Designing a minibinder for the archaeal nascent polypeptide-associated complex protein

The target is the nascent polypeptide-associated complex protein from Archaea: MFPGLGGMNPAQMKGMMKQLGIKSDELDAQKVTIELSNGKTIIFNNPQVTVVEMKNAKSYTISGEAIESEGHEGVSAEDIELVKAQTECSDEDARAALEESNGDIAEAIASLKKEE

The starting binder is: SNEAKELLIAIAEFAIGMIDALTEEIEEQKGQDEEERKQQKEILKVADKVVRDVYYALESQDGDLSPEEAKKYQRKLIRILNILVRIFRKLNQ

The predicted pose of the binder on its target:
Amino acid sequence: MFPGLGGMNPAQMKGMMKQLGIKSDELDAQKVTIELSNGKTIIFNNPQVTVVEMKNAKSYTISGEAIESEGHEGVSAEDIELVKAQTECSDEDARAALEESNGDIAEAIASLKKEE
Amino acid sequence: SNEAKELLIAIAEFAIGMIDALTEEIEEQKGQDEEERKQQKEILKVADKVVRDVYYALESQDGDLSPEEAKKYQRKLIRILNILVRIFRKLNQ
Repeated sequence: MFPGLGGMNPAQMKGMMKQLGIKSDELDAQKVTIELSNGKTIIFNNPQVTVVEMKNAKSYTISGEAIESEGHEGVSAEDIELVKAQTECSDEDARAALEESNGDIAEAIASLKKEE
Repeated sequence: SNEAKELLIAIAEFAIGMIDALTEEIEEQKGQDEEERKQQKEILKVADKVVRDVYYALESQDGDLSPEEAKKYQRKLIRILNILVRIFRKLNQ
């Protein structure tokens, strides 16, 4: 229960933002991956993502726990072998699962085990 | 263009008003998580300085904004607005 001090009204704020062409939204993200130019990767699992948009600009804010790992430009042979060792699948299946999971080995393994 | 500058000034004025309103709302919620309230106040203080610097720069500039200037100010304002929206949603749950 908020004391409504005379400057703050959610409906007024939303209406003023809309009048100025400002939109906001919350995105239900399972994963956000940031591939750094130095080859490392930052991964957020189930982050809170807020987007604010104007006519010619968007801003995404990502918050949550971040995991930094050694990234690849693509799917590595080591990752493929690890997935194969856990799931007994083909190279092609492991690669596809890793690509679909953005290189997340645990997710790729879980995905392949569900298809069994 | 001059129309782009006028819109950015209006957005900056809105952001200043929003910061003022959020600051007052945080003061009214005394008795909540005090550490979070302090953090939100500090964020709003920084946001206020950034927005007012943008507002002053836009108000003091004669003539039209270049596309690069407009993009620069747009990026600053949209980042501040994102911060304000997140605080607003948290306070209104």

Every structure and outcome here is a computer prediction, not a measurement.

We begin with I11R/F14H. In the binder's first helix, Ile11 rests against target Leu20, Ile22 and Met54, and Phe14 against Met16, Met17 and Leu20. If these mutations were the only difference from the starting design, our first baseline, would binding stay the same? No, it is predicted to fall sharply, with no reliable bound structure. Charged and polar groups probably suit this oily patch poorly.

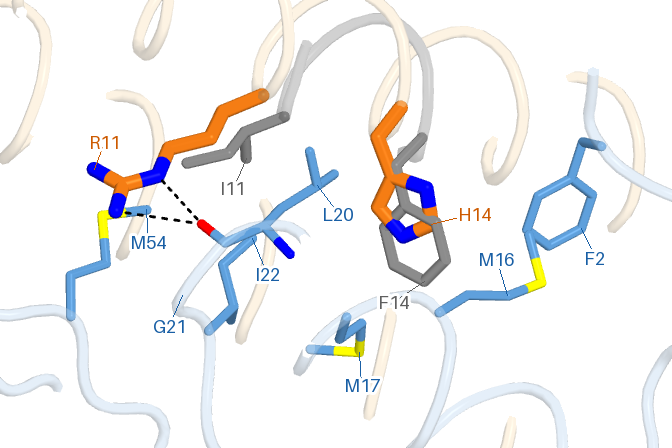
I11R/F14H near target Met16, Met17, Leu20, Ile22 and Met54, with old side chains gray, new ones orange and target residues blue. Here and below, any dashes link polar atoms that lie close in one sampled model; the description keeps to bonds found in a majority of the models.

Imagine instead Q29M, at a binder loop residue with no lasting target contact. How would affinity compare? It is predicted to be roughly unchanged. Methionine finds no steady partner either, and the baseline stands.

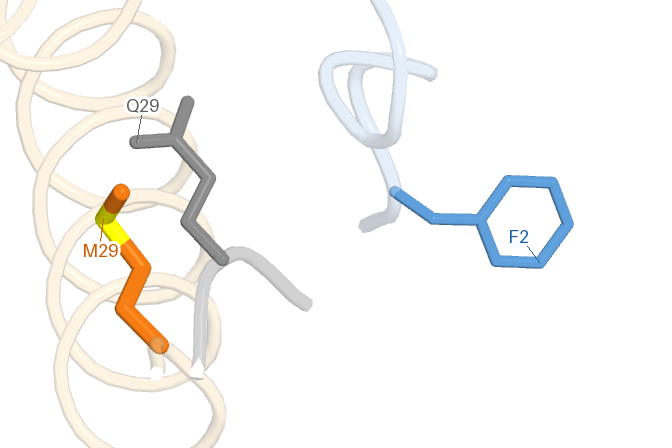
Q29M, shown with target Phe2.

Should we worry about D20A/A21S, at two first-helix positions that make no consistent contact? No, predicted binding improves, and this becomes the baseline. Ala20 grazes target Gly6, while Ser21 hydrogen bonds to the backbone of target Leu5, Gly7 and Met8. The hydroxyl may anchor this glycine-rich stretch, though losing the aspartate could also help.

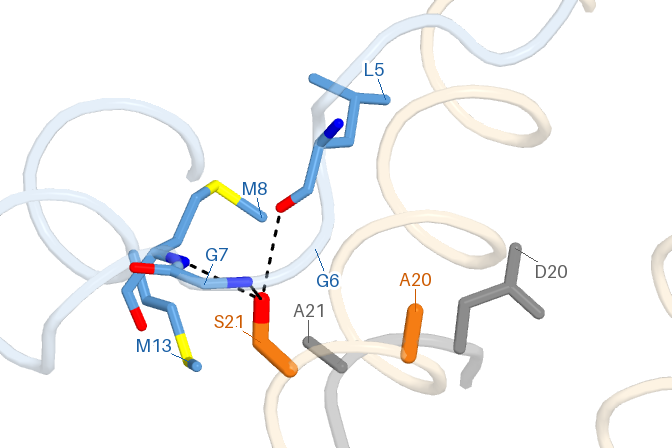
D20A/A21S beside target Leu5, Gly6, Gly7 and Met8.

In the binder's third helix, Leu81 touches target Ile22, and Phe88 lies against Pro10, Met13 and Lys14. Would L81E/F88L leave binding as it is? No, predicted binding drops steeply, and the complex becomes uncertain. A carboxylate against isoleucine is a plausible cause, but so is the missing ring. We keep the baseline.

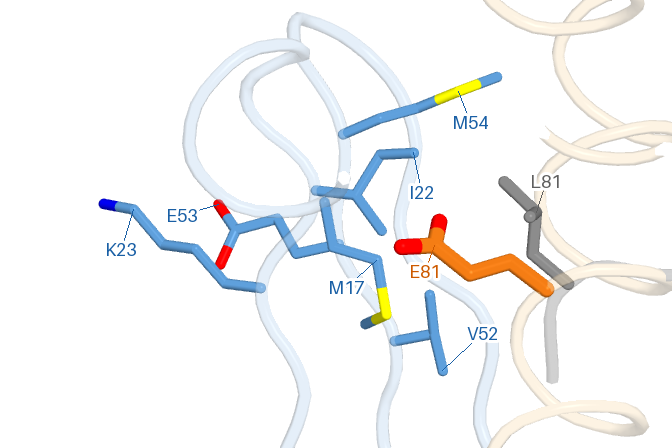
L81E, laid onto the earlier design's pose, near target Met17, Ile22, Val52 and Met54.

Binder Arg86 hydrogen bonds to target Gln48, Thr50 and Ser63 and leans on Thr61. How would a version with R86S compare? Its predicted affinity is lower, so arginine stays. Serine only skims Gln48, Thr50 and Thr61, apparently too short to replace those bonds in this arrangement.

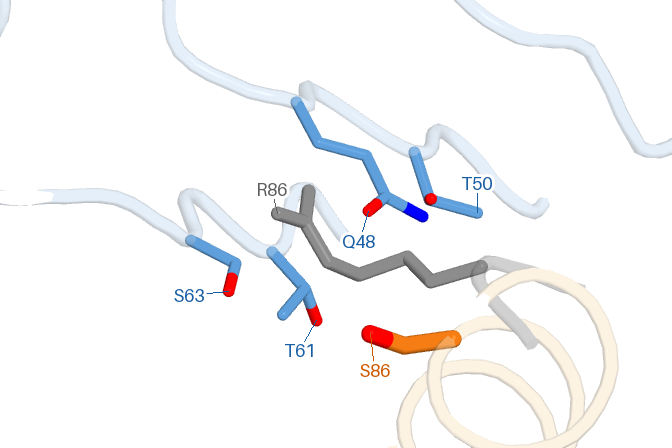
R86S facing target Gln48, Thr50, Thr61 and Ser63.

Binder Asn82 sits against target Val52 and hydrogen bonds to Thr61 and the backbone of Thr50 and Ser59. Might N82F wreck binding? Yes, the prediction is far worse, with no convincing placement of the binder. The ring cannot supply those bonds and probably crowds the target's strands. We discard it.

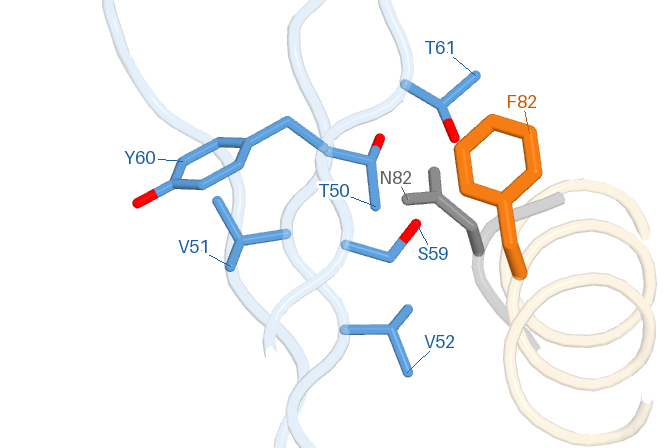
N82F near target Thr50, Val52, Ser59 and Thr61.

The next step is A20V/L81G/V85N. Binder Ala20 grazes target Gly6, Leu81 meets Ile22, and Val85 nestles among Met17, Ser24 and Val52. Would binding hold steady? No, it is predicted to fall heavily, leaving no dependable complex, and the baseline stays. Removing nonpolar surface at 81 and 85 is a likely cause, and glycine may also loosen the helix.

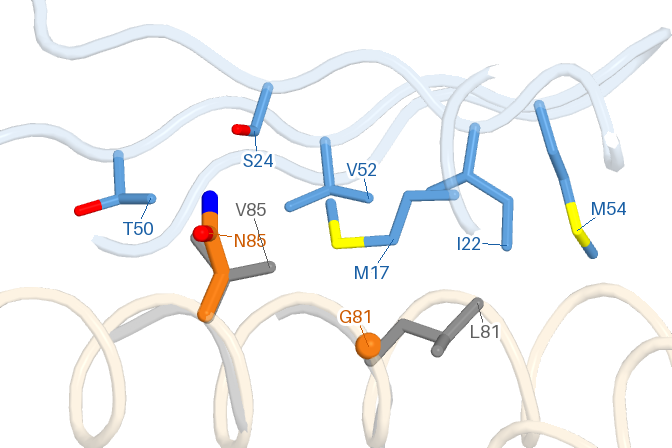
L81G/V85N, laid onto the earlier design's pose, near target Met17, Ile22, Ser24 and Val52.

Picture A10P/R79L, where binder Ala10 brushes target Leu20 and Arg79 brushes Ser59. Where would affinity land? About level with the baseline in the prediction, so neither is kept. Both contacts remain faint. Proline usually strains a helix, so its tolerance here deserves caution.

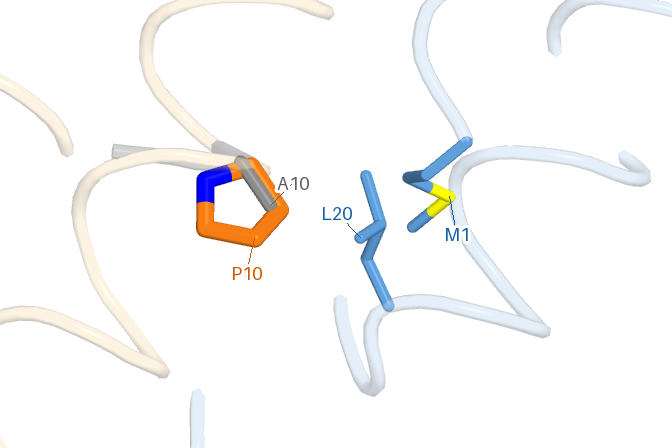
A10P with target Met1 and Leu20.

Is F14R/Q74I cause for concern? Binder Phe14 lies among target Met8, Met16, Met17 and Leu20, and Gln74 rests on Met54. Yes, predicted binding is far weaker, no trustworthy structure emerges, and we drop the pair. Both polar replacements of Phe14 accompany a collapse, suggesting it needs to be hydrophobic, although neither is tested alone.

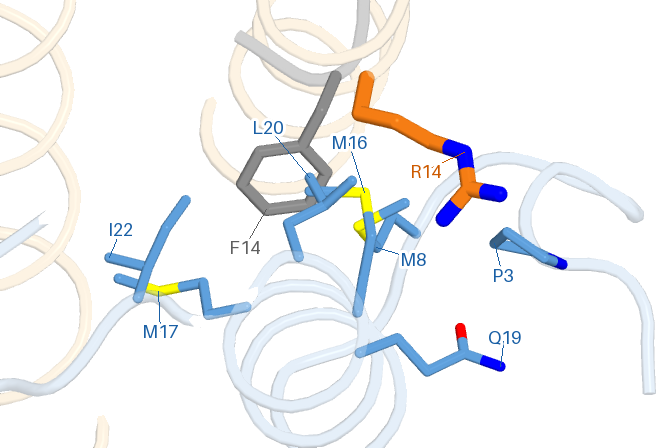
F14R near target Met8, Met16, Met17 and Leu20.

Binder Glu24 hydrogen bonds to the backbone of target Gly7, while Arg52 and Tyr55, in the second helix, have no regular target partners. Would binding be the same with E24P/R52K/Y55F? Yes, about the same is predicted, and the baseline remains. Pro24 just reaches target Leu5, and the others stay uninvolved, so the bond to Gly7 looks dispensable.

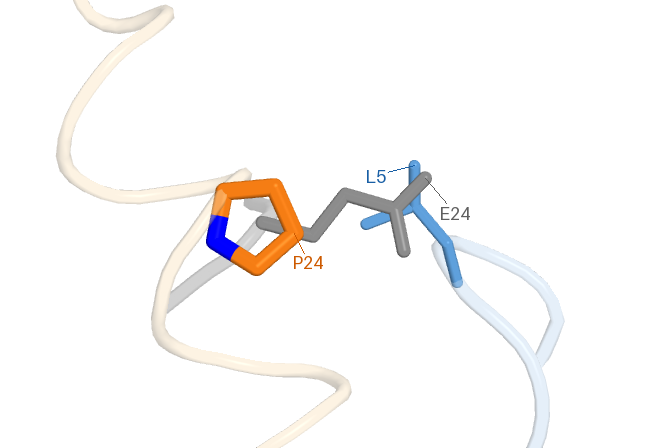
E24P beside target Leu5, with the old binder laid onto the new pose.

Now imagine N82H/F88V, replacing the binder asparagine that bonds to target Thr50, Ser59 and Thr61 and the ring beside Pro10, Met13 and Lys14. How would affinity compare? It is predicted to be lower, so we pass. His82 spreads across the strands and still bonds to Ser59 and Thr61, but Val88 misses Lys14, and binder Val85 loses target Val52. Extra bulk at 82 or too little at 88 could be responsible.

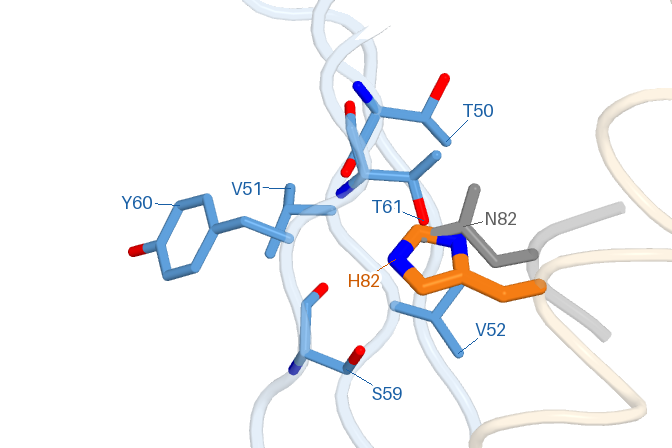
N82H against target Thr50, Val52, Ser59, Tyr60 and Thr61.

Binder Gly17 lies lightly against target Leu5, Gly6 and Met8. Should we fear G17M? No, it appears to leave predicted binding alone. The methionine only brushes target Met8 and Met16, seemingly finding room but little grip, and is not adopted at this step.

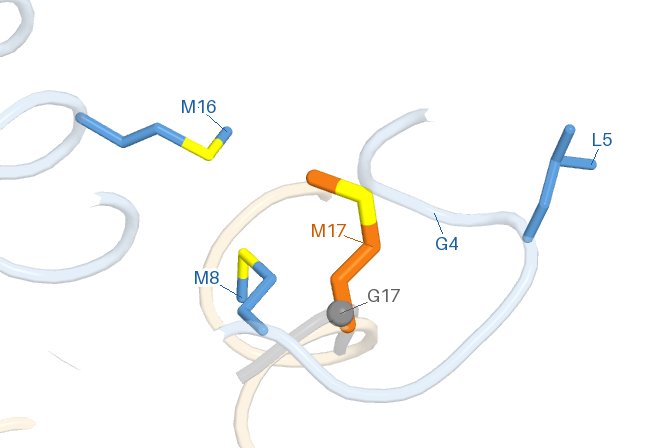
G17M near target Gly4, Leu5, Met8 and Met16.

Consider I16L/G17A/I78V. Binder Ile16 has no stable target contact, Gly17 has only those light ones, and Ile78 covers target Val52 through Met54 and Ala57 through Ser59. Would binding stay put? Yes, the prediction is about the same, as is our baseline. Leu16 and Ala17 make no lasting contact, and Val78 keeps isoleucine's partners, suggesting the extra carbon is unnecessary.

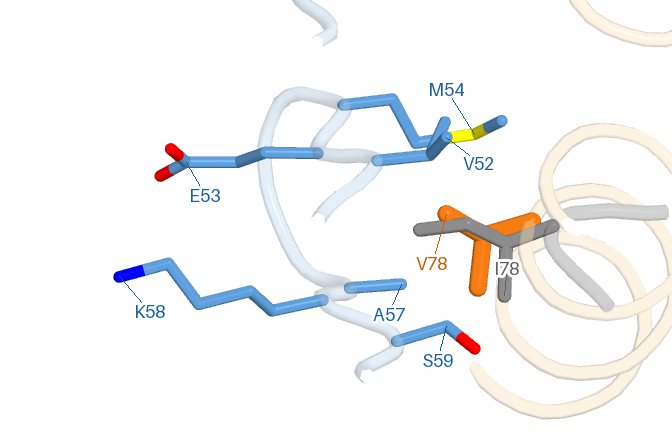
I78V against target Val52, Met54, Ala57 and Ser59.

How would the binder fare with A10E/M18K, given that its Ala10 skirts target Leu20 and its Met18 presses against Met13? Predicted affinity is far lower, without a credible docked structure, and we leave the pair behind. Both mutations bring charge to nonpolar target residues, which probably makes shedding water costly.

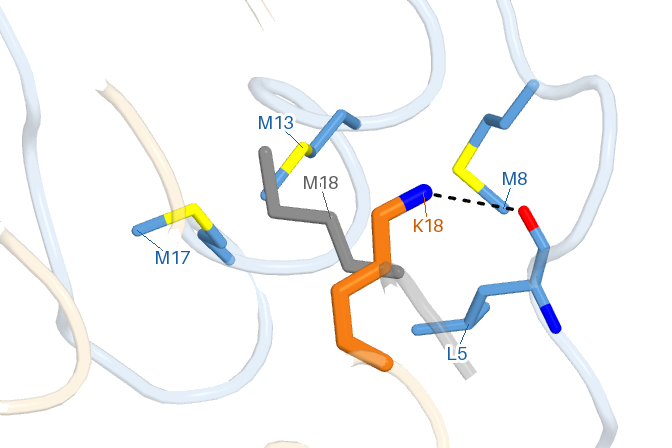
M18K near target Leu5, Met8, Met13 and Met17.

Should I78A/N82S worry us? Binder Ile78 spans the target surface from Val52 to Ser59, and Asn82 bonds to Thr50, Ser59 and Thr61. No, binding is predicted to improve, giving a new baseline. The binder shifts: Ala78 touches target Met54 and Ala57, while Ser82 meets Val52 and hydrogen bonds to Ser59 and Thr61, reaching the latter through its backbone too. Together, the smaller side chains may let the helix settle closer to the strands.

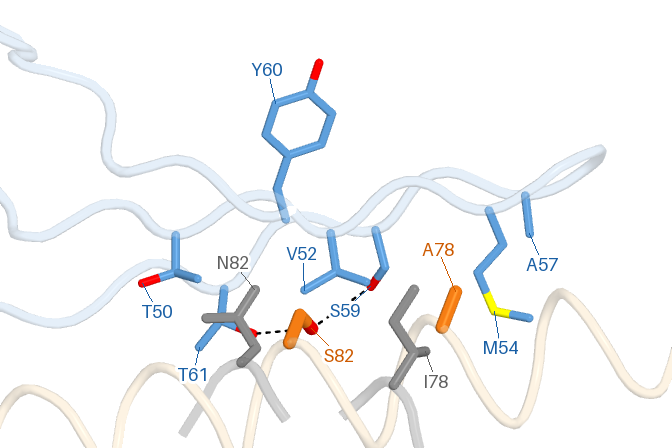
I78A/N82S against target Val52, Met54, Ala57, Ser59 and Thr61.

Binder Arg86 now forms a salt bridge with target Glu26, hydrogen bonds to Thr50 and lies along Gln48, Thr61 and Ser63. Would R86S leave binding unchanged on this baseline? No, predicted binding rises, and we keep it. Ser86 hydrogen bonds to Gln48 through both side chain and backbone, and rests on Thr61. The mutation that hurt earlier now helps, probably because the shifted helix brings serine within reach.

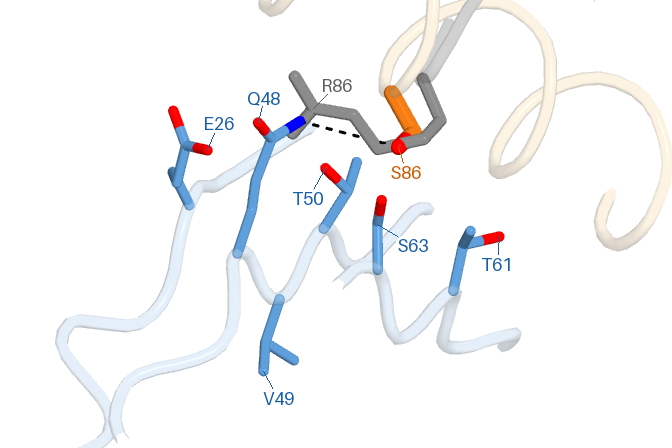
R86S near target Glu26, Gln48, Thr50, Thr61 and Ser63.

Imagine L7H/G17M/E25M in the binder's first helix, where Leu7 contacts target Leu20, Gly17 grazes Phe2 and Glu25 grazes Met8. How would affinity compare? It is predicted to be higher, and all three are carried forward. His7 hydrogen bonds to the backbone of target Leu20, Met25 settles against Pro10 and Met13, and Met17 merely brushes the target's Met8 and Met16. The new bond and added nonpolar contact are plausible contributors, but this step cannot separate them.

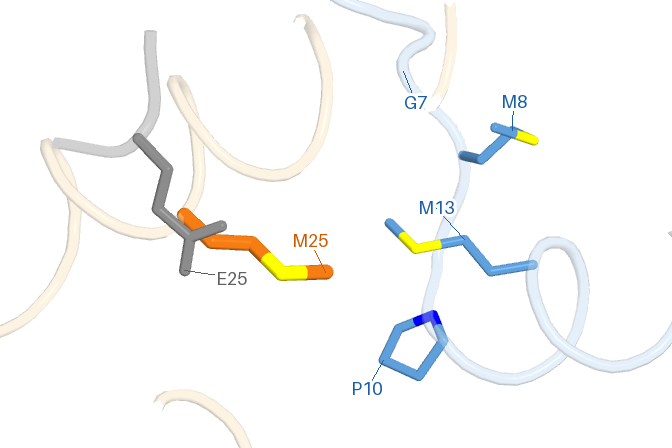
E25M beside target Gly7, Met8, Pro10 and Met13.

This design is the best overall, with a confidently modelled interface and far better predicted binding than the start. It carries L7H/G17M/D20A/A21S/E25M/I78A/N82S/R86S: SNEAKEHLIAIAEFAIMMIASLTEMIEEQKGQDEEERKQQKEILKVADKVVRDVYYALESQDGDLSPEEAKKYQRKLARILSILVSIFRKLNQ

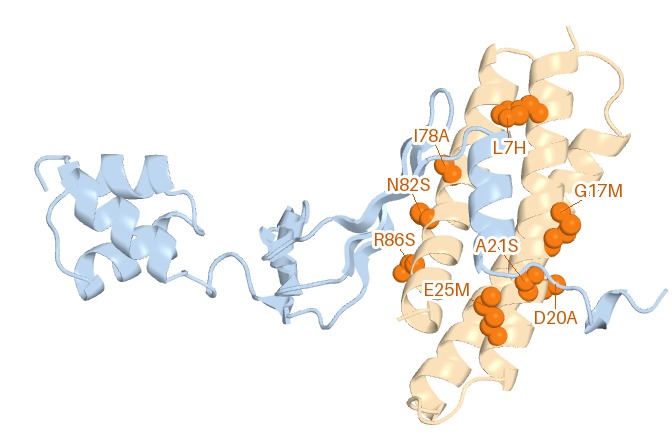
The final complex, with the target pale blue, the binder pale orange and side chains that differ from the start as orange spheres.

So what does this target want? Over its methionine-rich helix and nearby Ile22, Val52 and Met54, the predictions favor hydrophobic binder side chains: Ile11, Phe14, Met18, Met25, Leu81, Val85 and Phe88. At the edges, they favor hydrogen bonds to the target's backbone, as from binder His7 and Ser21. Much of this evidence comes from combined mutations, so individual roles remain inferences.

Against the target's strands, the predictions favor small residues as a set: binder Ala78, with Ser82 bonding to target Ser59 and Thr61, and Ser86 to Gln48. Binder Arg89 keeps its salt bridge to target Glu26, though it is never varied. The predictions argue against charge in the oily patch, bulky rings at binder position 82, and shortening Arg86 before positions 78 and 82 have been made small.